# Fitting a nanobody to a ferredoxin surface

How does a binder grip a surface where exposed backbone, a greasy methionine and charges of both signs lie side by side? Polar groups that lose their water need new partners, while nonpolar groups need a close fit. Our target, the ferredoxin subunit of a non-heme iron oxygenase from the Microgenomates group, poses both demands at once.

The target sequence: MGEFVKVGKISEVTNGKMKVFNIGGKQIAIANIDGEYLAFDDACTHAQCSLAGGMLDGHTLTCYCHGAQFDIKTGKVLAPPAPSPISIYKVKVEGEDIFIEI

The starting nanobody: QVQLQESGGGLVQAGGSLRLSCAASGRTDSIYAMGWFRQAPGKEREFVATVLFINDRTVYADFVKGRFTLSRDNAKNMVYLQMNSLKPEDTAVYYCGALVTFGGNIRLGNYDYWGQGTQVTVSS

A model of the two together, with the target as the first chain:
């Protein structure tokens, strides 16, 4: 069912940064946390603000619009006002290429 | 577009206290976080503490262990680092940083603007 799709290179997502990729019509954010690549829905579930533009502390992401917080490993809401979790996607890095399972 | 000026550094005995201040000027309405990093000679700049402007949440490095408190002025152009129970290993130049671009790990030293630093020296 799901299969890994190449989305970009590790050089495109430097340590401590996030980038949005459009994959099959979905806006998916990828974060690099000390070489760990995590992929999740880019739209905050409260107001659709781009989560790739938020602030990271470890796996805790704070949305810049209204301060909603998510755990980007699990998708769970950690702080309001987001009403629901975000989707998480499996990530695989092979050589310098980043793949996600859609 | 943002300028940062640190003050409050100095020489203090182990166990003592100092309060560092950082004044932000310029396009301060664009700031999302302000924090403190430190750099000892021969070492890389390391995270100390930061405050997120959207919700005033403070985040501390593990080594702080409750000894330091970061606070923000009501005018939101000043942050303060109250440093208590200082140890010789806290000796470093302390830099104030401001994050105005989106998409960043607040613990990394990739903030957009920096002050010139203020020296803290803790004698044993």
């Amino acid at each position: 069912m799901g299969e890994f799709v190449k989305v970009g290179k590790i050089s495109e997502v430097t340590n401590g940064k996030m980038k949005v990729f459009n994959i099959g019509g979905k806006q998916i954010a990828i974060a690099n946390i000390d070489g760990e690549y995590l992929a999740f829905d880019d739209a905050c579930t409260h107001a659709q603000c781009s989560l790739a533009g938020g602030m990271l502390d470890g796996h805790t992401l704070t949305c810049y619009c209204h301060g909603a917080q998510f755990d980007i490993k699990t998708g769970k809401v950690l702080a309001p006002p987001a009403p629901s979790p975000i989707s998480i996607y499996k990530v695989k890095v092979e050589g310098e290429d980043i793949f996600i399972e859609i | 577009q943002v300028q940062l000026q640190e003050s409050g550094g100095g020489l203090v005995q182990a166990g003592g206290s100092l309060r560092l201040s950082c004044a932000a000027s310029g396009r301060t309405d664009s700031i999302y976080a302000m924090g403190w990093f430190r750099q000892a000679p021969g070492k890389e700049r390391e995270f100390v503490a930061t405050v997120l402007f959207i919700n005033d949440r403070t985040v501390y490095a593990d080594f702080v262990k409750g000894r330091f408190t970061l606070s923000r002025d009501n005018a939101k152009n000043m942050v303060y680092l109250q440093m208590n129970s200082l140890k010789p290993e806290d000796t470093a130049v302390y830099y104030c940083g401001a994050l105005v671009t989106f998409g960043g790990n607040i613990r990394l030293g990739n903030y957009d603007y920096w002050g010139q630093g203020t020296q803290v020296t803790v004698s044993s």

Structures and outcomes here are computed rather than measured, with each effect judged by comparing the scores of predicted interfaces. Numbering is sequential along each chain and follows no antibody scheme. Every substitution lies in one of the binder's loops, CDR1 to CDR3, and each candidate is made from the incumbent, the best design so far.

## Y32->H, L52->F, R107->L

Problem: Y32 in CDR1 grazes target M55, L52 in CDR2 rests against target M55 and T62, and R107 in CDR3 forms a salt bridge with target D57. What happens when all three change?

Solution: The candidate scores far below the starting design, which stays. No reliable pose emerges. The lost charge pair or crowding by phenylalanine could be responsible.

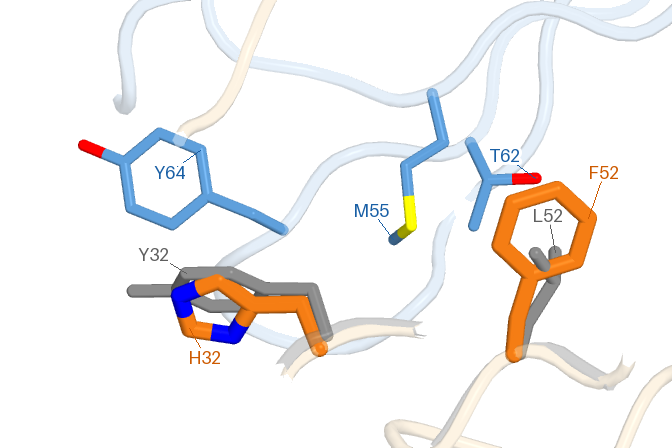
L52->F and Y32->H are overlaid on the earlier pose, with old side chains gray, new ones orange, and target M55, T62 and Y64 blue. Each close-up shows one of several predicted models, with close polar atoms joined by dashes; a bond that most other predictions lack is treated as absent in the text.

## R57->K, F102->L, L108->G

Problem: R57 in CDR2 hydrogen-bonds to target Q69. In CDR3, F102 lies against target G53 and Y64, and L108 against target N15. How do smaller side chains fare?

Solution: The score is essentially level, and the incumbent remains. K57 and L102 preserve their predecessors' contacts, while G108 makes no lasting one. These positions seem to allow some latitude.

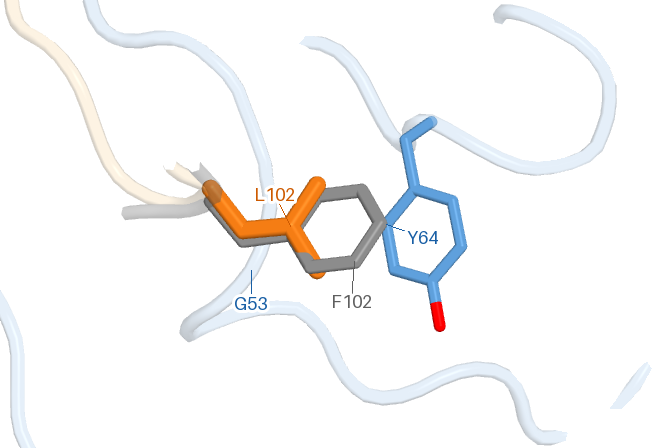
F102->L is shown beside target G53 and Y64.

## N105->I, I106->K

Problem: In CDR3, N105 and I106 pair their backbones with target G16 and L56 respectively, and I106 also leans on target M55 and D57. What if polar and nonpolar trade places?

Solution: The exchange is computed to be strongly unfavorable and is discarded. The binder cannot be placed with confidence. Both new residues can still form backbone bonds, so side-chain fit or loop shape is the likelier cause.

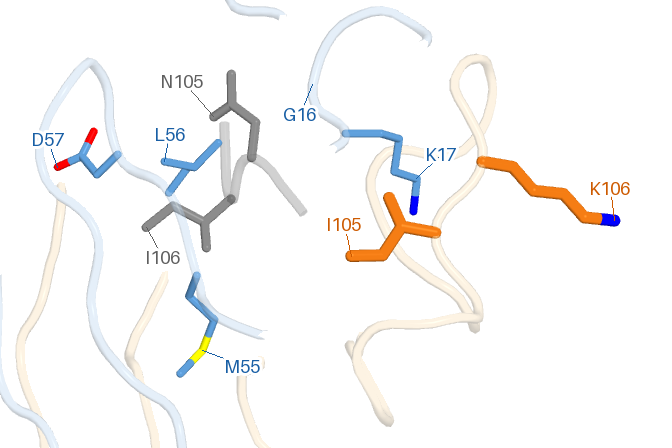
N105->I and I106->K are overlaid on the earlier pose near target G16, M55, L56 and D57.

## I54->L

Problem: I54 in CDR2 nestles against target C65, H66 and G67. Does its isomer serve equally well?

Solution: Leucine is far inferior by the score, so I54 stays. The pose becomes uncertain although only the branch point of the side chain moves. This patch apparently selects for shape, and hydrophobicity alone is not enough.

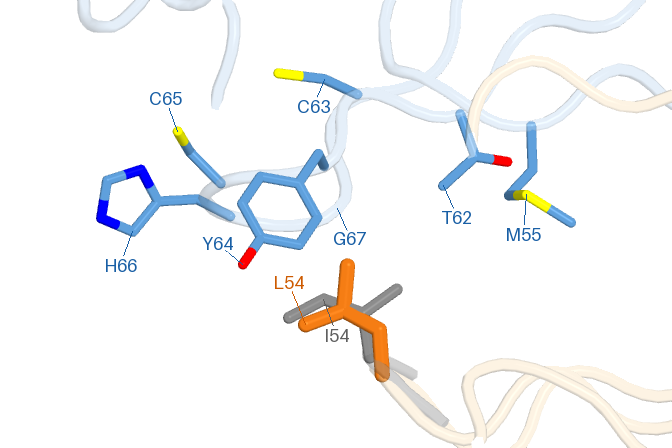
I54->L appears with target C65, H66 and G67.

## Y32->R, R57->K

Problem: Y32 only brushes target M55, while R57 hydrogen-bonds to target Q69. What do arginine and lysine bring?

Solution: This candidate scores above the incumbent and replaces it. R32 hydrogen-bonds to the backbone of target G53 and lies along target Y64, while K57 hardly reaches target Q69. Arginine's long, hydrogen-donating side chain plausibly suits exposed backbone, though neither substitution is tested alone.

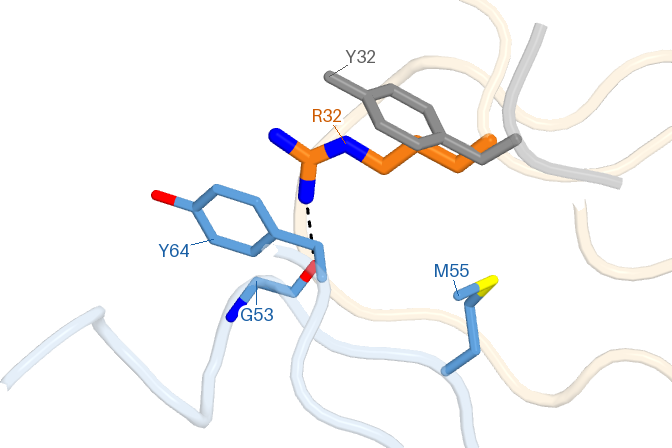
Y32->R is drawn with target G53, M55 and Y64.

## F102->H, G104->Y, L108->N

Problem: F102 touches target G53, L108 touches target N15, and G104 in CDR3 makes backbone bonds with target G54 and L56. How does the loop take these substitutions?

Solution: It scores far below the incumbent, which stands. H102 still meets target G53, and N108 makes only faint contact. Y104 reaches target K17 but loses the bond to target G54, and R32 lets go of target G53 and Y64. The added bulk may displace the loop.

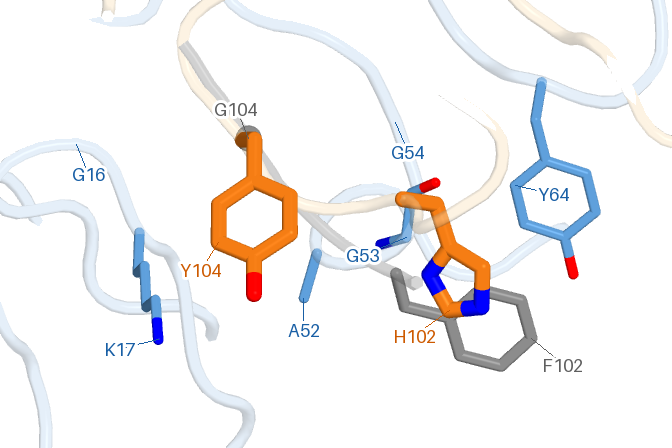
G104->Y and F102->H appear near target K17, G53, G54 and Y64.

## R32->F, L99->Q, F102->T

Problem: R32 engages target G53 and Y64, L99 in CDR3 skims target K17 and M55, and F102 rests on target G53. What follows from redistributing rings and polar groups?

Solution: The set is computed to be unfavorable and is dropped. F32 contacts target M55 and Y64, Q99 meets target M55, and T102 scarcely touches target G53. Phenylalanine cannot supply arginine's hydrogen bond, which may contribute.

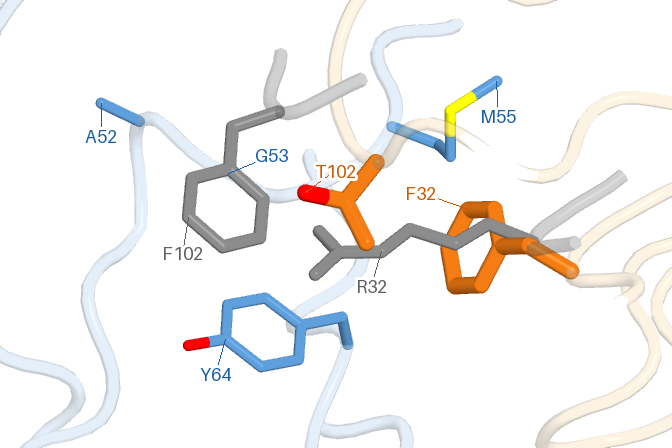
R32->F and F102->T are shown with target G53, M55 and Y64.

## R32->K, N55->G, I106->Y

Problem: R32 bonds to target G53, N55 in CDR2 grazes target T62 and Q69, and I106 sits against target M55 and D57. How do their replacements compare?

Solution: They are much inferior by the score, and none is kept. Without a dependable pose, we can only suspect that tyrosine is too large or lysine too short.

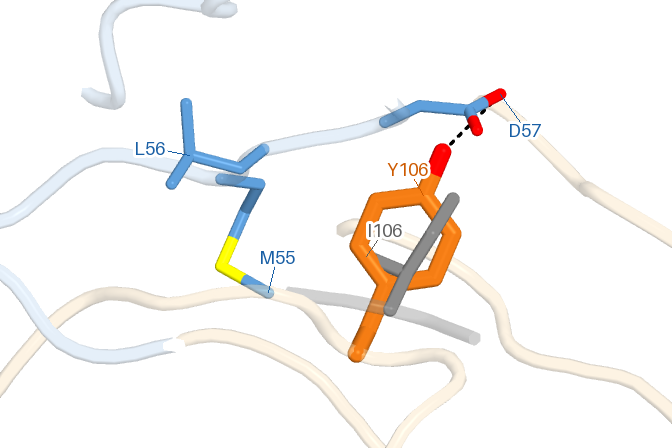
I106->Y is drawn beside target M55, L56 and D57.

## G104->E

Problem: G104 holds target G54 and L56 through backbone alone. What does an acidic side chain do here?

Solution: The substitution is computed to be favorable and is carried forward. E104 retains both backbone bonds and adds a salt bridge with target K17, the likely source of the gain. Elsewhere, N55 gains a bond to the backbone of target G67, while R32 leaves target Y64.

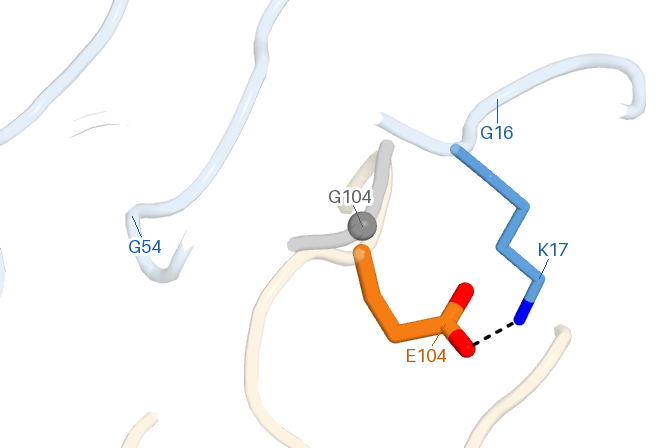
G104->E appears with target G16, K17 and G54.

## L99->Y, F102->N

Problem: L99 lightly touches target M55, and F102 now meets target G53 and Y64. What if one position gains a ring and the other loses one?

Solution: The pair scores far below the incumbent and is set aside. Y99 settles against target M55, but N102 keeps only target G53, and N55 loses target G67. Those losses may outweigh the new packing in this setting.

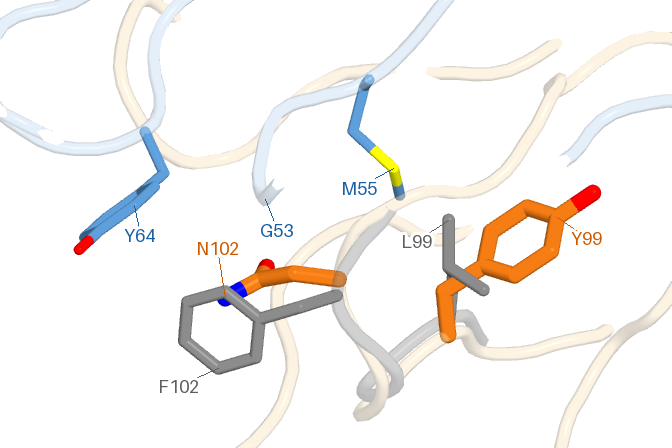
F102->N and L99->Y are shown near target G53, M55 and Y64.

## K57->R, I106->P, R107->Q

Problem: K57 brushes target Q69 and A79, I106 pairs its backbone with target L56, and R107 pairs its charge with target D57. What is the combined effect?

Solution: It is computed to be strongly unfavorable, and the incumbent holds. No trustworthy pose results. Proline lacks a backbone NH and glutamine lacks a charge, so two adjacent anchors may fail together.

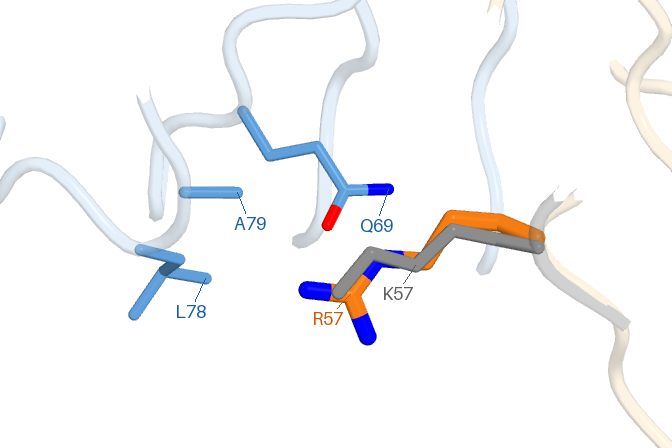
K57->R is overlaid on the earlier pose beside target Q69, L78 and A79.

## L99->A, F102->W, E104->Y

Problem: L99 skims target M55, F102 contacts target G53 and Y64, and E104 bridges to target K17. How do a methyl group and two large aromatics fare?

Solution: By the score they are far inferior, and they are not retained. The binder's placement is uncertain, but crowding and the missing salt bridge are reasonable suspects.

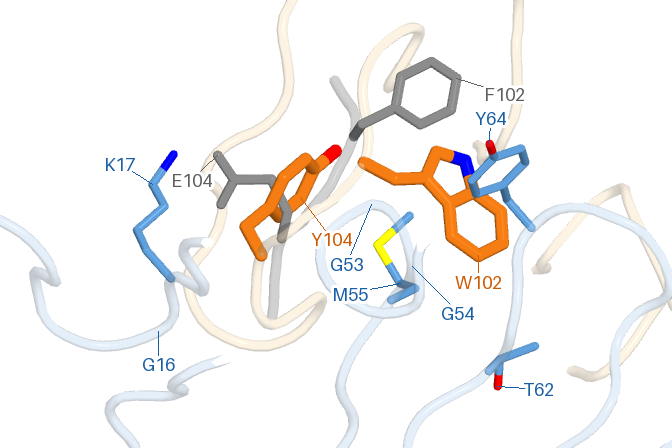
E104->Y and F102->W appear with target K17, G53, G54 and Y64.

## N55->K, G103->A, L108->P

Problem: N55 bonds to target G67, G103 in CDR3 makes backbone bonds with target G53 and G54, and L108 rests on target N15. What comes of replacing them?

Solution: The candidate scores far below the incumbent and is abandoned, with no convincing pose. Alanine and proline both narrow the available backbone angles, perhaps excluding the shape CDR3 needs, though lysine may also matter.

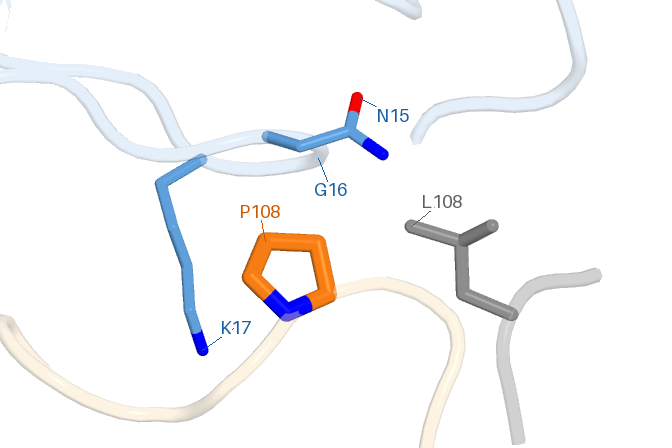
L108->P is overlaid on the earlier pose near target N15, G16 and K17.

## L52->I, F102->N, E104->G

Problem: L52 touches target M55 and T62, F102 touches target G53 and Y64, and E104 pairs with target K17. Where does this trio land?

Solution: It is superior by the score and becomes the incumbent. I52 keeps target M55, N102 only grazes target A52 and G53, and G104 preserves the backbone bonds. Target K17 gains a salt bridge with binder D112 and a bond to the backbone of binder G103, while N110 bonds to the backbone of target N15. CDR3 seems to resettle, which may explain why F102->N succeeds in this company after failing beside L99->Y.

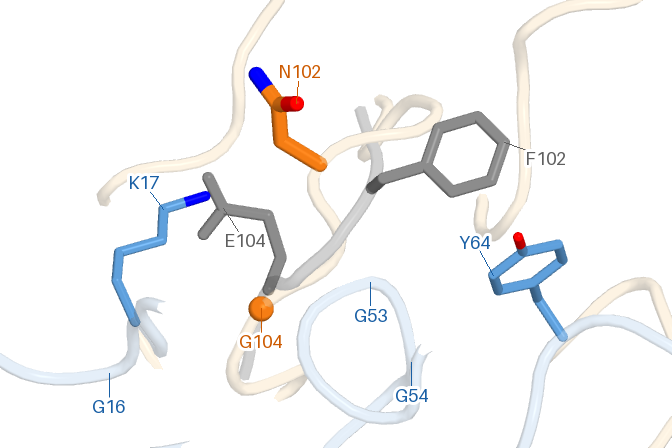
E104->G and F102->N are drawn with target K17, G53, G54 and Y64.

## D29->S

Problem: D29 in CDR1 has no persistent contact with the target. Does its charge matter?

Solution: The score hardly moves, so the incumbent stays. S29 also makes no steady contact, as expected for a position outside the interface.

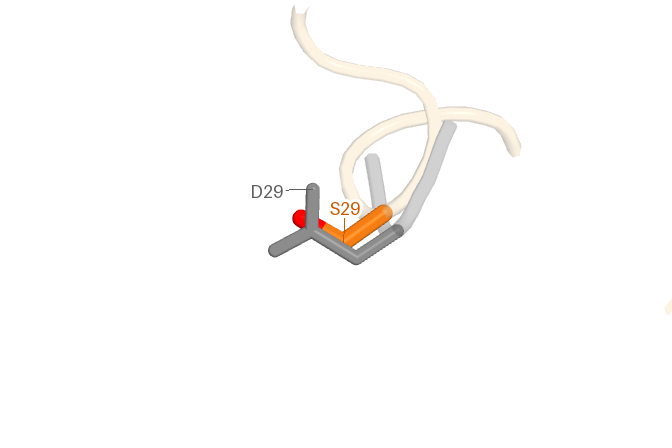
D29->S is shown with no target residue close enough to draw.

## R32->Y, T101->H, D112->Q

Problem: R32 now lies against target M55 and Y64. In CDR3, T101 brushes target G53 and D112 bridges to target K17. What do these substitutions change?

Solution: The result is inferior by the score and is not adopted. Y32 keeps the packing, but H101 and Q112 make no lasting contact, and the G103 and N110 bonds to target K17 and N15 disappear. Weakening this polar network probably contributes.

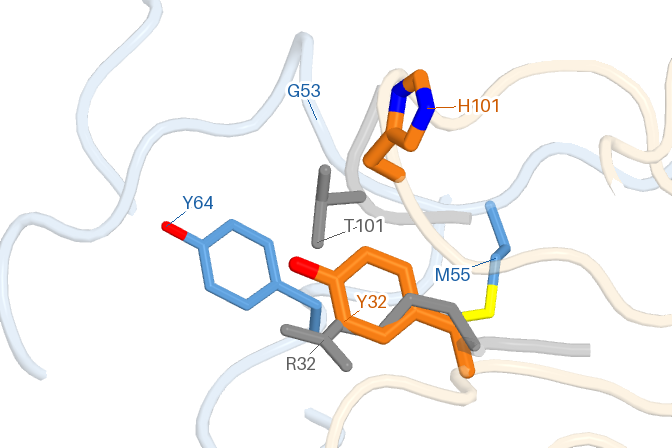
R32->Y and T101->H appear beside target G53, M55 and Y64.

## R32->L, G104->Y

Problem: R32 contacts target M55 and Y64, and G104 bonds to target G54 and L56. What does more nonpolar surface do?

Solution: It is computed to be highly unfavorable, leaving the incumbent in place. L32 retains only target M55. Y104 keeps its backbone bonds and leans on target K17, but G103 and N110 lose their bonds to target K17 and N15. The ring may intrude on that network.

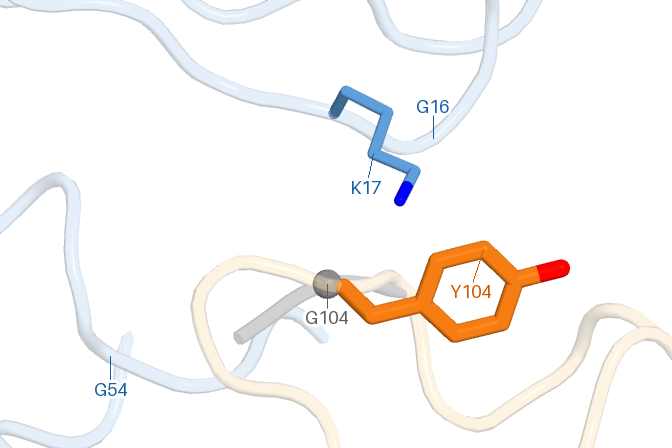
G104->Y is shown with target G16, K17 and G54.

## D29->S, L99->Y, N105->S

Problem: D29 has no steady partner, L99 now rests on target M55, and N105 pairs its backbone with target G16. How do two serines and a tyrosine compare?

Solution: The candidate scores above the incumbent, and all three substitutions are kept. Y99 and S105 maintain the old contacts, and S29 stays clear. Binder A33 takes over from R32 against target M55, and N110 adds packing and a backbone bond to target K17. The gain may come from these neighbors settling, and no single substitution can claim it.

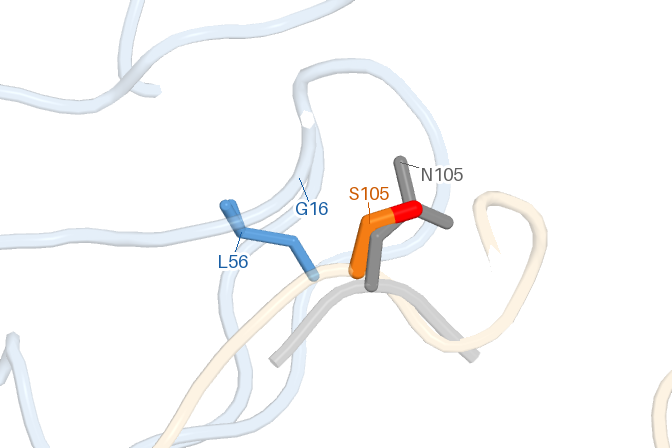
N105->S is drawn beside target G16 and L56.

## What this target wants

This last candidate is the overall best and scores far above the start, with a confidently predicted interface. It carries D29->S, Y32->R, L52->I, R57->K, L99->Y, F102->N and N105->S.

Its sequence: QVQLQESGGGLVQAGGSLRLSCAASGRTSSIRAMGWFRQAPGKEREFVATVIFINDKTVYADFVKGRFTLSRDNAKNMVYLQMNSLKPEDTAVYYCGAYVTNGGSIRLGNYDYWGQGTQVTVSS

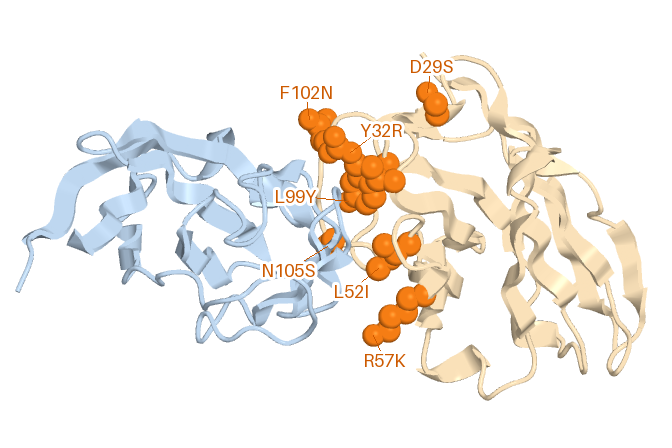
The final complex shows the target in pale blue, the binder in pale orange, and side chains that differ from the start as orange spheres.

The predictions favor a CDR3 that meets backbone with backbone: binder G103, G104, S105 and I106 bond to target A52, G54, L56 and G16. Around this core, binder A33, I52, Y99 and I106 cover target M55 with nonpolar surface, and the branched I54 fits target Y64 through G67.

They also favor partners for the target's polar groups: a long donor at binder 32 for target G53, a positive side chain at binder 107 for target D57, and an acid for target K17. Binder E104 can supply that acid, but the best design uses D112, supported by N110.

They disfavor leucine at binder 54 and, on the weaker evidence of combined substitutions, tyrosine at 104, replacements for I106, stiffening of CDR3 and removal of the charges at 107 or 112. Positions 99 and 102 call for judgment in context, since Y99 and N102 score poorly when introduced together, yet both belong to the best design.